Replacements in a nanobody modelled against peptide deformylase

Target, peptide deformylase from Campylobacter jejuni: MVRKIITYPNPRLFLNSEIVNKFDTELHTLLDDMYETMIASNGVGLAAIQVDIPLRVLLVNIFDENDEQKKEDLLEIINPEIIPLDEEMITCTEGCLSVPDFFEEVKRYNHILLKYQDRFGEFKELEAKGFLAVAIQHENDHLNGHLFIEKISFAKRQKFDKEFKKKKKNHKKEK

Starting nanobody (VHH): EVQLVESGGGLVQAGGSLRLSCVASGITSSKYPRAWYRQPPGNERDWVATIIGDKTYYADSVKGRFTVSRDNAKNTLYLQMNSLEPEDTATYYCWDSRYVIWGQGTLVTVSS

Computed backbone of the complex, before any changes:
């Protein structure tokens, strides 16, 4: 079932998400719904808090070397821990389903080790680089109550804040 | 070798139009995000537009004036810039998400 995506400035986006202790049918339904929601929105990642569920659950499904977003490449990531493997940084354009119609460059670690659990609670590890590493870090920030607009330059954040207030004011007038 | 090459920059009067091109080599993907950025003289690089599949997104400052499009047969990303203003003066860069690469840039100068 496609779920509603909550958007900035909804205060629930800033919650610190809770650890998953039960790997049951309710969790599996959430994962399946999140997958449908992510695909319906043309996303490559989604955190559970973005569908208003404050659990440490996220999905990442980037495109492969053949430009295909296959379900068998889906990463279901529960209770993640991210460990940078070196100091190399990479700058990528980021966008977010919870901050619609806005993109900006963000600096992230290029090389990470991800420790996590799958939908059955089994422990997994994954070494990630490049766009995959960026996507995992982006979604993990949601679990800690952070949006990518917190990682753009001060000047760009001020511009975003001004334009956002202007849009909100214009939206009220159009009602 | 994976490469992005921008072209089409130049000097134009305010109110004028330009079309920028970004030719990709070694990249055949049309589904990964591609973007245009610009760097005004003495300032940091700012996002302009993004294309993901058939969906397009624009910075507020260019919305309604700029149009991004893609020609997959030519492996080329375009930026049509209309109603240009002096504030649009910048070096314009193409970016590709799959390989996380930038082009060398093409300079656009809008005179008043």

Residues were numbered sequentially along each chain, not by an antibody scheme. Nothing was tested at the bench: all structures and effects on binding were computed.

The site spanned an acidic target loop from Phe63 to Asp67, strands bearing Ile90 to Thr93 and Glu104 to Glu105, and the exposed rings of Phe103 and Phe131. The binder's CDR1 met the acidic loop, CDR2 lay against Phe103, and CDR3 covered Cys92 and Phe131. Its framework reached Glu104, Glu105 and a lysine-rich target helix. Each mutant was built on the best design so far, called the parent sequence.

R34M replaced a CDR1 arginine that had no steady contact with the target. It was predicted to make the nanobody bind better, and was kept. Met34 made no steady contact either, so the contacts did not explain the gain. An uncharged side chain may have suited the binder's own fold.

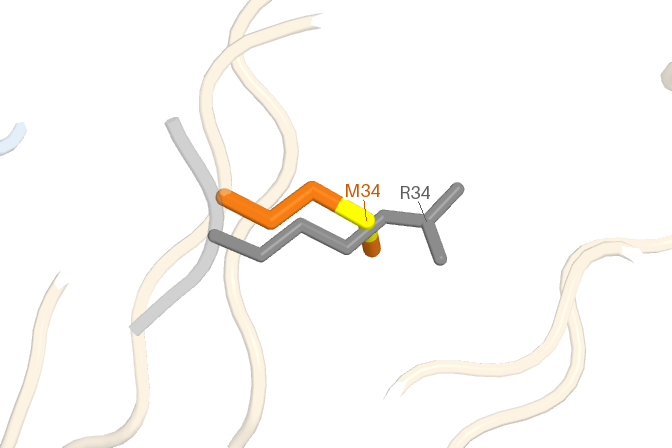
R34M, with no target residue near enough to draw; close-ups show old side chains in gray, new ones in orange and target residues in blue. The close-ups each come from a single predicted structure, whose polar contacts are dashed; the text goes by what most predictions agree on, which may be fewer bonds.

K31R changed a CDR1 lysine whose backbone hydrogen-bonded to target Asp67. The modelled interface was far worse than that of the parent sequence, and the mutant was dropped. It could not be placed reliably on the target, so no contacts were available to explain why keeping the positive charge had not sufficed.

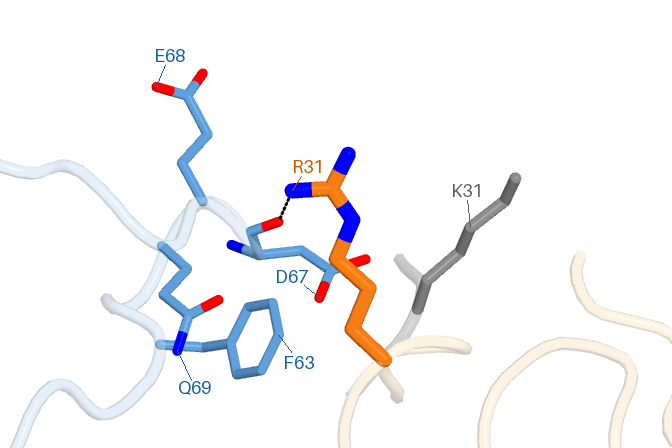
K31R with target Phe63, Asp67, Glu68 and Gln69.

S30K and S97Q were made together. Binder Ser30 had rested against target Asp67, and Ser97, in CDR3, against target Phe131. Carrying both, the nanobody was predicted to be a stronger binder, and it became the parent sequence. Lys30 only grazed Asp67, while Gln97 stayed on Phe131. Binder Arg98 gained a salt bridge to Asp67, and binder Tyr32 shifted from Asp67 to Phe131, which binder Val100 left. The new charge pair may have helped, but neither replacement could be credited alone.

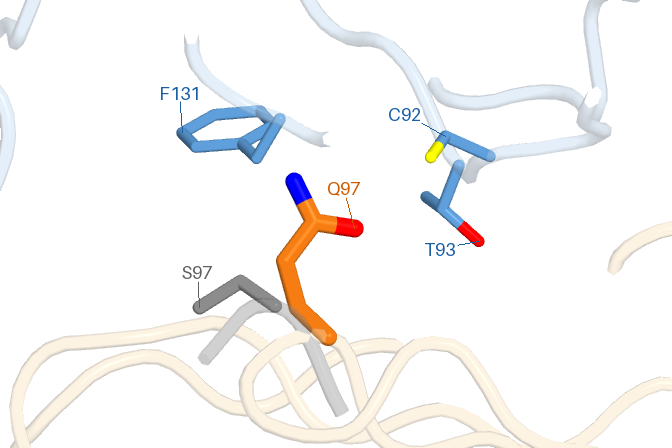
S97Q with target Cys92, Thr93 and Phe131.

S29T added a methyl group to a CDR1 serine that hydrogen-bonded to target Asp67. Computed affinity decreased, and the serine was retained. Thr29 held no steady contact, and binder Tyr32 left Phe131 for the target's acidic loop. The branched side chain probably positioned its hydroxyl less well, a loss that new hydrogen bonds elsewhere did not appear to offset.

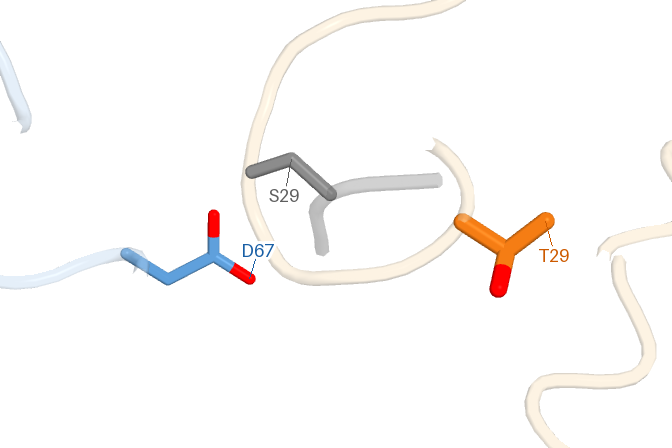
S29T with target Asp67.

I52L altered a CDR2 isoleucine that lay against target Phe103. The expectation from the model was weaker binding, so it was set aside. Leu52 lost the ring, and binder Tyr32 and Arg98 lost hydrogen bonds to the backbone of the acidic loop. Since the two side chains are isomers, shape seemed to matter here beyond hydrophobicity.

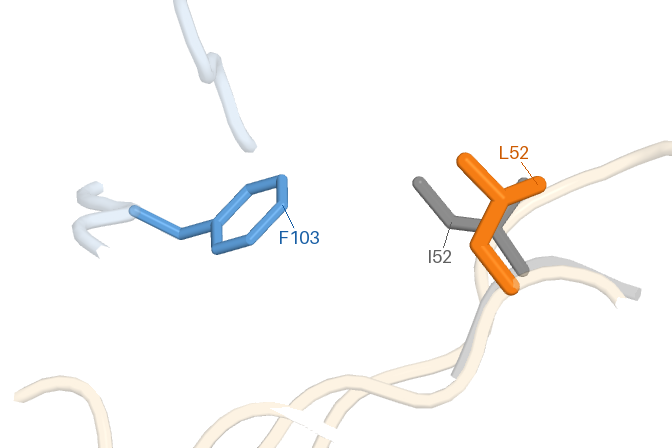
I52L with target Phe103.

K31R was next combined with G53R. Binder Lys31 had touched target Phe63 and Asp67, while Gly53, in CDR2, had no lasting contact. The pair was predicted to make the nanobody bind worse and was not kept. Arg31 preserved the lysine's contacts and Arg53 reached target Asn42, but binder Tyr32 came off Phe131. Arginine could thus be accommodated at position 31 in this setting, and the cost could not be assigned to either replacement.

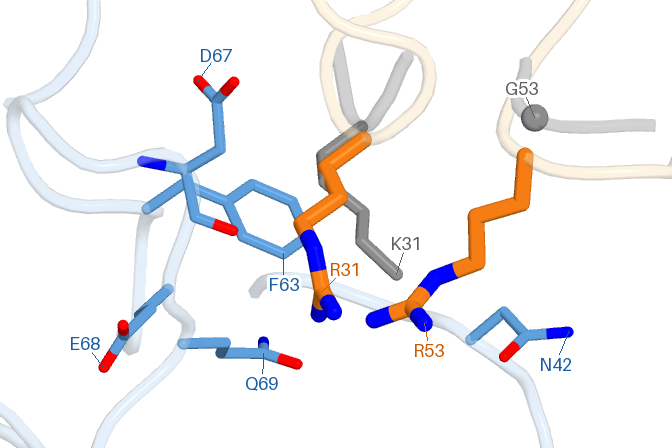
K31R and G53R with target Asn42, Phe63, Asp67, Glu68 and Gln69.

K30R exchanged a binder lysine that only brushed target Asp67. The modelled interface was about equal to that of the parent sequence, which stayed in place. Arg30 hydrogen-bonded to Asp67 through its own backbone, which requires no particular side chain, so the guanidinium group probably added little.

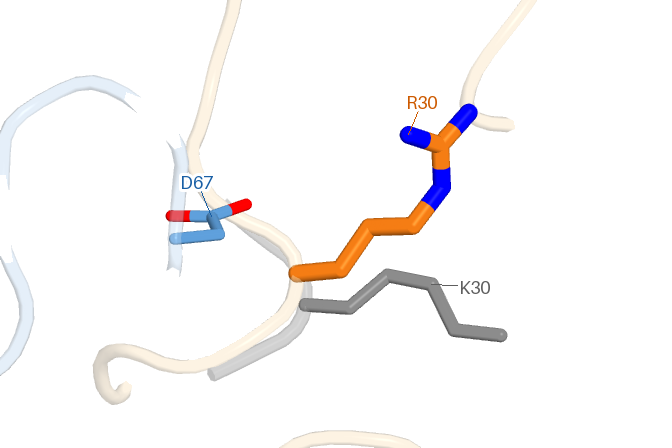
K30R with target Asp67.

Q97R put a charge on the CDR3 residue resting against target Phe131. Carrying it, the nanobody was predicted to be a weaker binder, and Gln97 was retained. Arg97 still met Phe131, but binder Arg98 lost its salt bridge to Asp67, binder Tyr32 left Phe131, and binder Trp102 left Glu105. Adjacent arginines may have crowded or repelled each other.

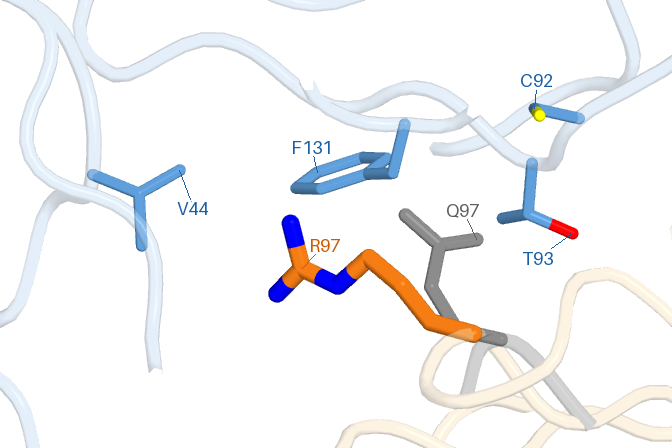
Q97R with target Val44, Cys92, Thr93 and Phe131.

S29P and Y58G removed the binder hydroxyl bonded to target Asp67 and a CDR2 ring that skimmed target Asp101. Computed affinity decreased, and both were discarded. Pro29 scarcely reached Asp67, Gly58 had no steady contact, and binder Trp102 again lost Glu105. The missing hydrogen bond echoed S29T, although a flexible glycine could also have unsettled CDR2.

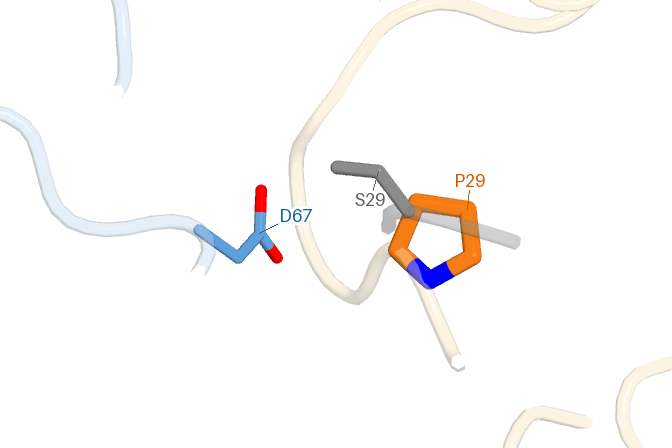
S29P with target Asp67.

K55Y and V100I changed residues with marginal contacts, binder Lys55 near target Asn42 and binder Val100 near target Thr91 and Cys92. Binding was expected to be essentially unchanged, and the parent sequence stood. Tyr55 remained marginal, whereas Ile100 settled against target Ile90, Cys92, Gly130 and Phe131. The extra packing was either worth little or offset by the other replacement.

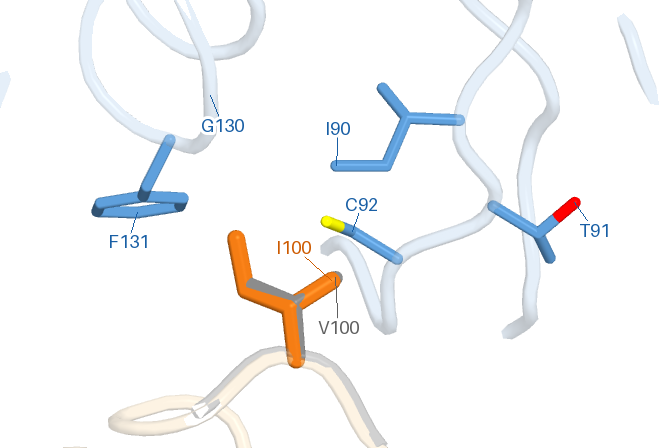
V100I with target Ile90, Thr91, Cys92, Gly130 and Phe131.

P33L replaced a CDR1 proline with no steady target contact. It was predicted to make the nanobody bind far better, and was carried forward. Leu33 reached target Thr93 and Phe103, and the contacts of CDR1 were rearranged. Binder Lys31 bonded to the backbone of Asp67, and binder Tyr32 traded Phe131 and its bond to the Phe63 backbone for packing and a hydrogen bond with Asp67. Binder Ser29 lost its bond to Asp67, which evidently was dispensable here. Leucine probably filled an unused hydrophobic space, and removing proline may have freed the loop.

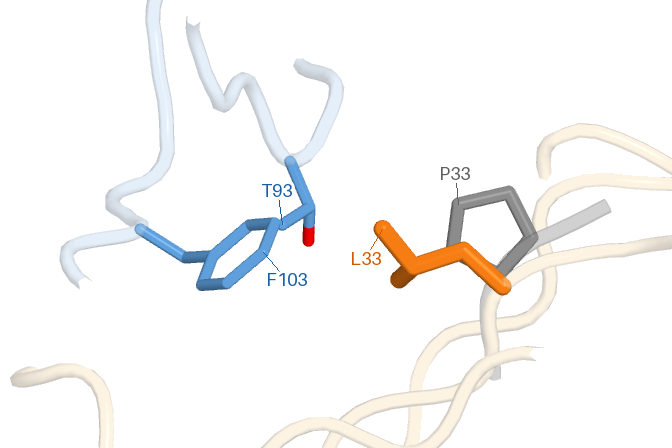
P33L with target Thr93 and Phe103.

K31F replaced the binder lysine that now lay against target Phe63 and Asp67 and bonded to the latter's backbone. The modelled interface was far worse, and the lysine stayed. Phe31 hardly met Asp67, binder Tyr32 lost that residue too, and binder Leu33 lost Thr93. A rigid ring with no charge or hydrogen-bond donor seemed a poor partner for an acidic loop.

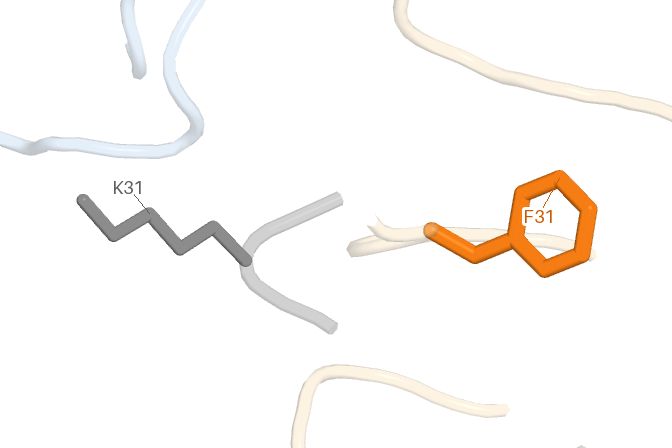
K31F, with the old binder laid onto the new pose and no target residue near enough to draw.

Y32L and L33I were paired. Binder Tyr32 had touched target Phe63 and hydrogen-bonded to Asp67, while Leu33 had covered target Thr93 and Phe103. Carrying both, the nanobody was predicted to be a far weaker binder, and they were dropped. Leu32 kept the packing without the hydrogen bond, Ile33 met Phe63 instead of Thr93 and Phe103, and binder Lys31 lost Asp67. Either the missing ring or the altered branching could have displaced CDR1.

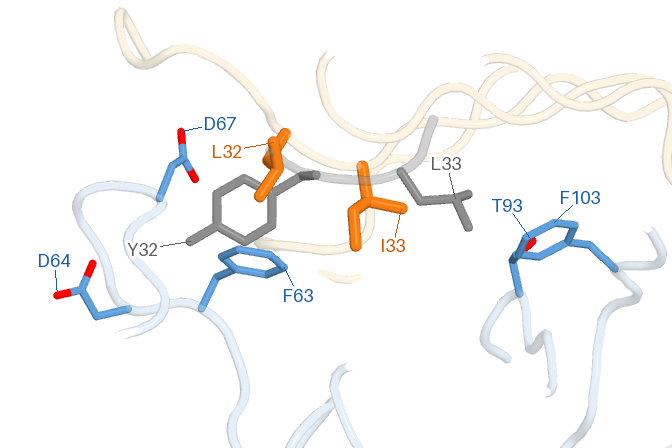
Y32L and L33I with target Phe63, Asp64, Asp67, Thr93 and Phe103.

A35L and T50D changed a CDR1 alanine just within reach of target Thr93 and a CDR2 threonine lying against target Phe103. Computed affinity decreased sharply, and neither was kept. The mutant had no dependable placement on the target. Leucine may have been too large, or aspartate costly to bury against a hydrophobic ring; the pairing left this unresolved.

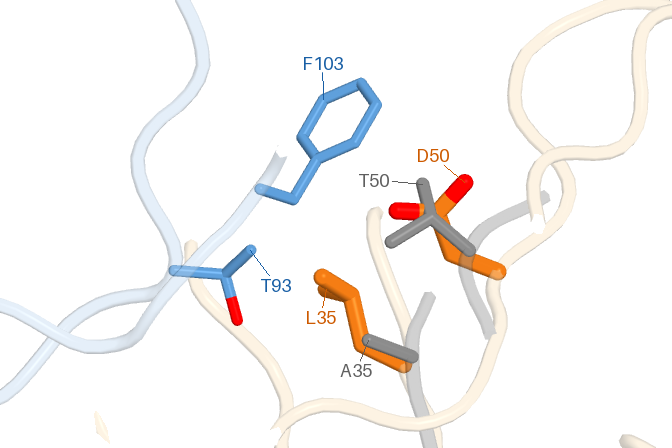
T50D and A35L with target Thr93 and Phe103, the mutant laid onto the earlier design's pose.

K55M removed the charge from the CDR2 lysine at the fringe of target Asn42. The model suggested essentially unchanged binding, so the parent sequence was retained. Met55 made no steady contact. As with the earlier tyrosine, this position appeared too peripheral to matter much.

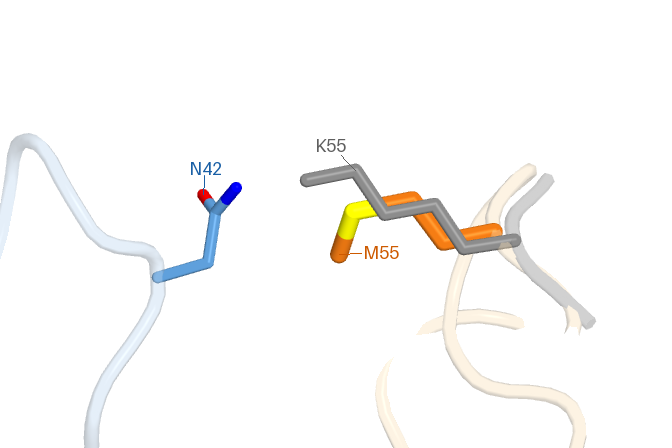
K55M with target Asn42.

Y32F removed the hydroxyl from the binder tyrosine that touched target Phe63 and hydrogen-bonded to Asp67. It was predicted to make the nanobody bind about as well as before, and was not adopted. Phe32 stayed against both residues, and binder Arg98 gained a bond to the backbone of target Glu65. The hydroxyl seemed dispensable, or its loss was compensated.

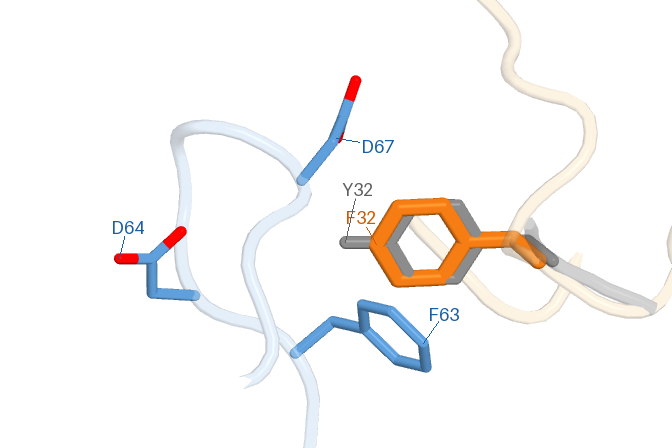
Y32F with target Phe63, Asp64 and Asp67.

T50W enlarged the binder threonine beside target Phe103. The modelled interface was far worse than that of the parent sequence, and Thr50 stayed. No reliable pose emerged. Binder Leu33, Trp47 and Tyr57 already surrounded Phe103, so there was probably no room for an indole.

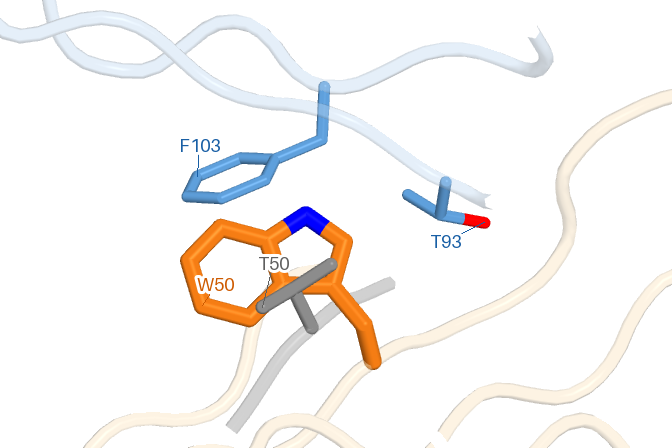
T50W with target Thr93 and Phe103.

W95R replaced the CDR3 tryptophan covering target Cys92 and Thr93. Carrying it, the nanobody was predicted to be a far weaker binder, and it was discarded. Arg95 bonded to the backbone of target Thr91 but lost the packing, and binder Lys31 and Tyr32 lost their hydrogen bonds to Asp67. A flexible, charged chain apparently could not stand in for a broad, flat ring.

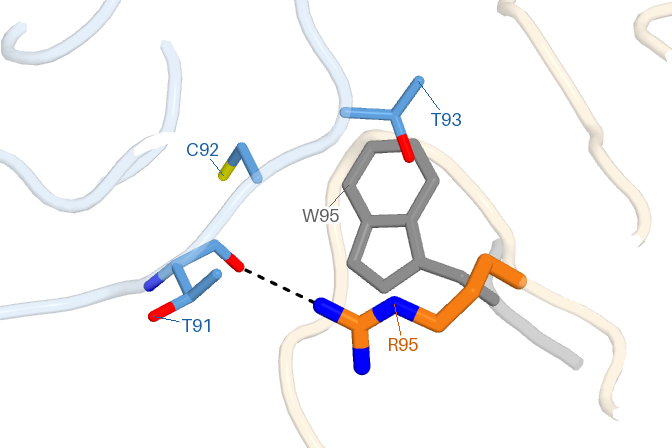
W95R with target Thr91, Cys92 and Thr93.

The best design carried S30K, P33L, R34M and S97Q. It had a confidently modelled interface and was predicted to bind far better than the starting nanobody.

Final sequence: EVQLVESGGGLVQAGGSLRLSCVASGITSKKYLMAWYRQPPGNERDWVATIIGDKTYYADSVKGRFTVSRDNAKNTLYLQMNSLEPEDTATYYCWDQRYVIWGQGTLVTVSS

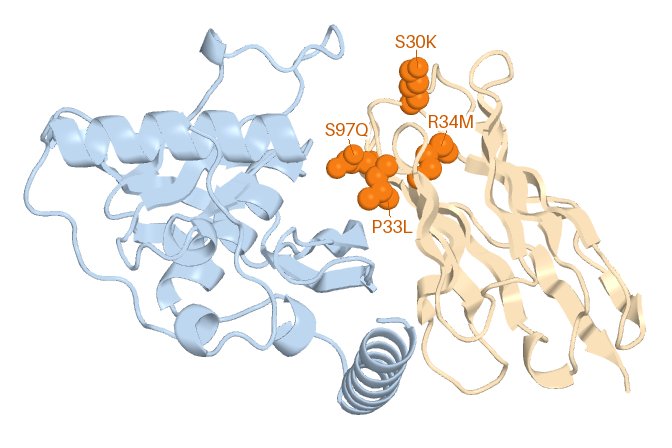
The final complex, with the target in pale blue, the binder in pale orange and side chains differing from the start as orange spheres.

The predictions favored close-fitting, largely hydrophobic cover for target Cys92, Thr93 and Phe103: leucine at binder position 33, tryptophan at 95, a small neutral threonine at 50, and isoleucine over leucine at 52. At the target's acidic loop they favored binder Lys31, either tyrosine or phenylalanine at 32, and a salt bridge from Arg98. Glutamine was preferred to arginine at binder position 97, beside target Phe131, and methionine to arginine at 34. Binder framework residues Tyr37 and Trp47 lay along target Glu104 and its neighbors, while Arg45 and Asp46 paired with target Glu105 and Lys159, though none of these was varied. Binder positions 30, 55 and 100 appeared tolerant of the replacements tried. The predictions argued against bulk at binder position 50, phenylalanine or arginine at 31, and arginine at 95 or 97.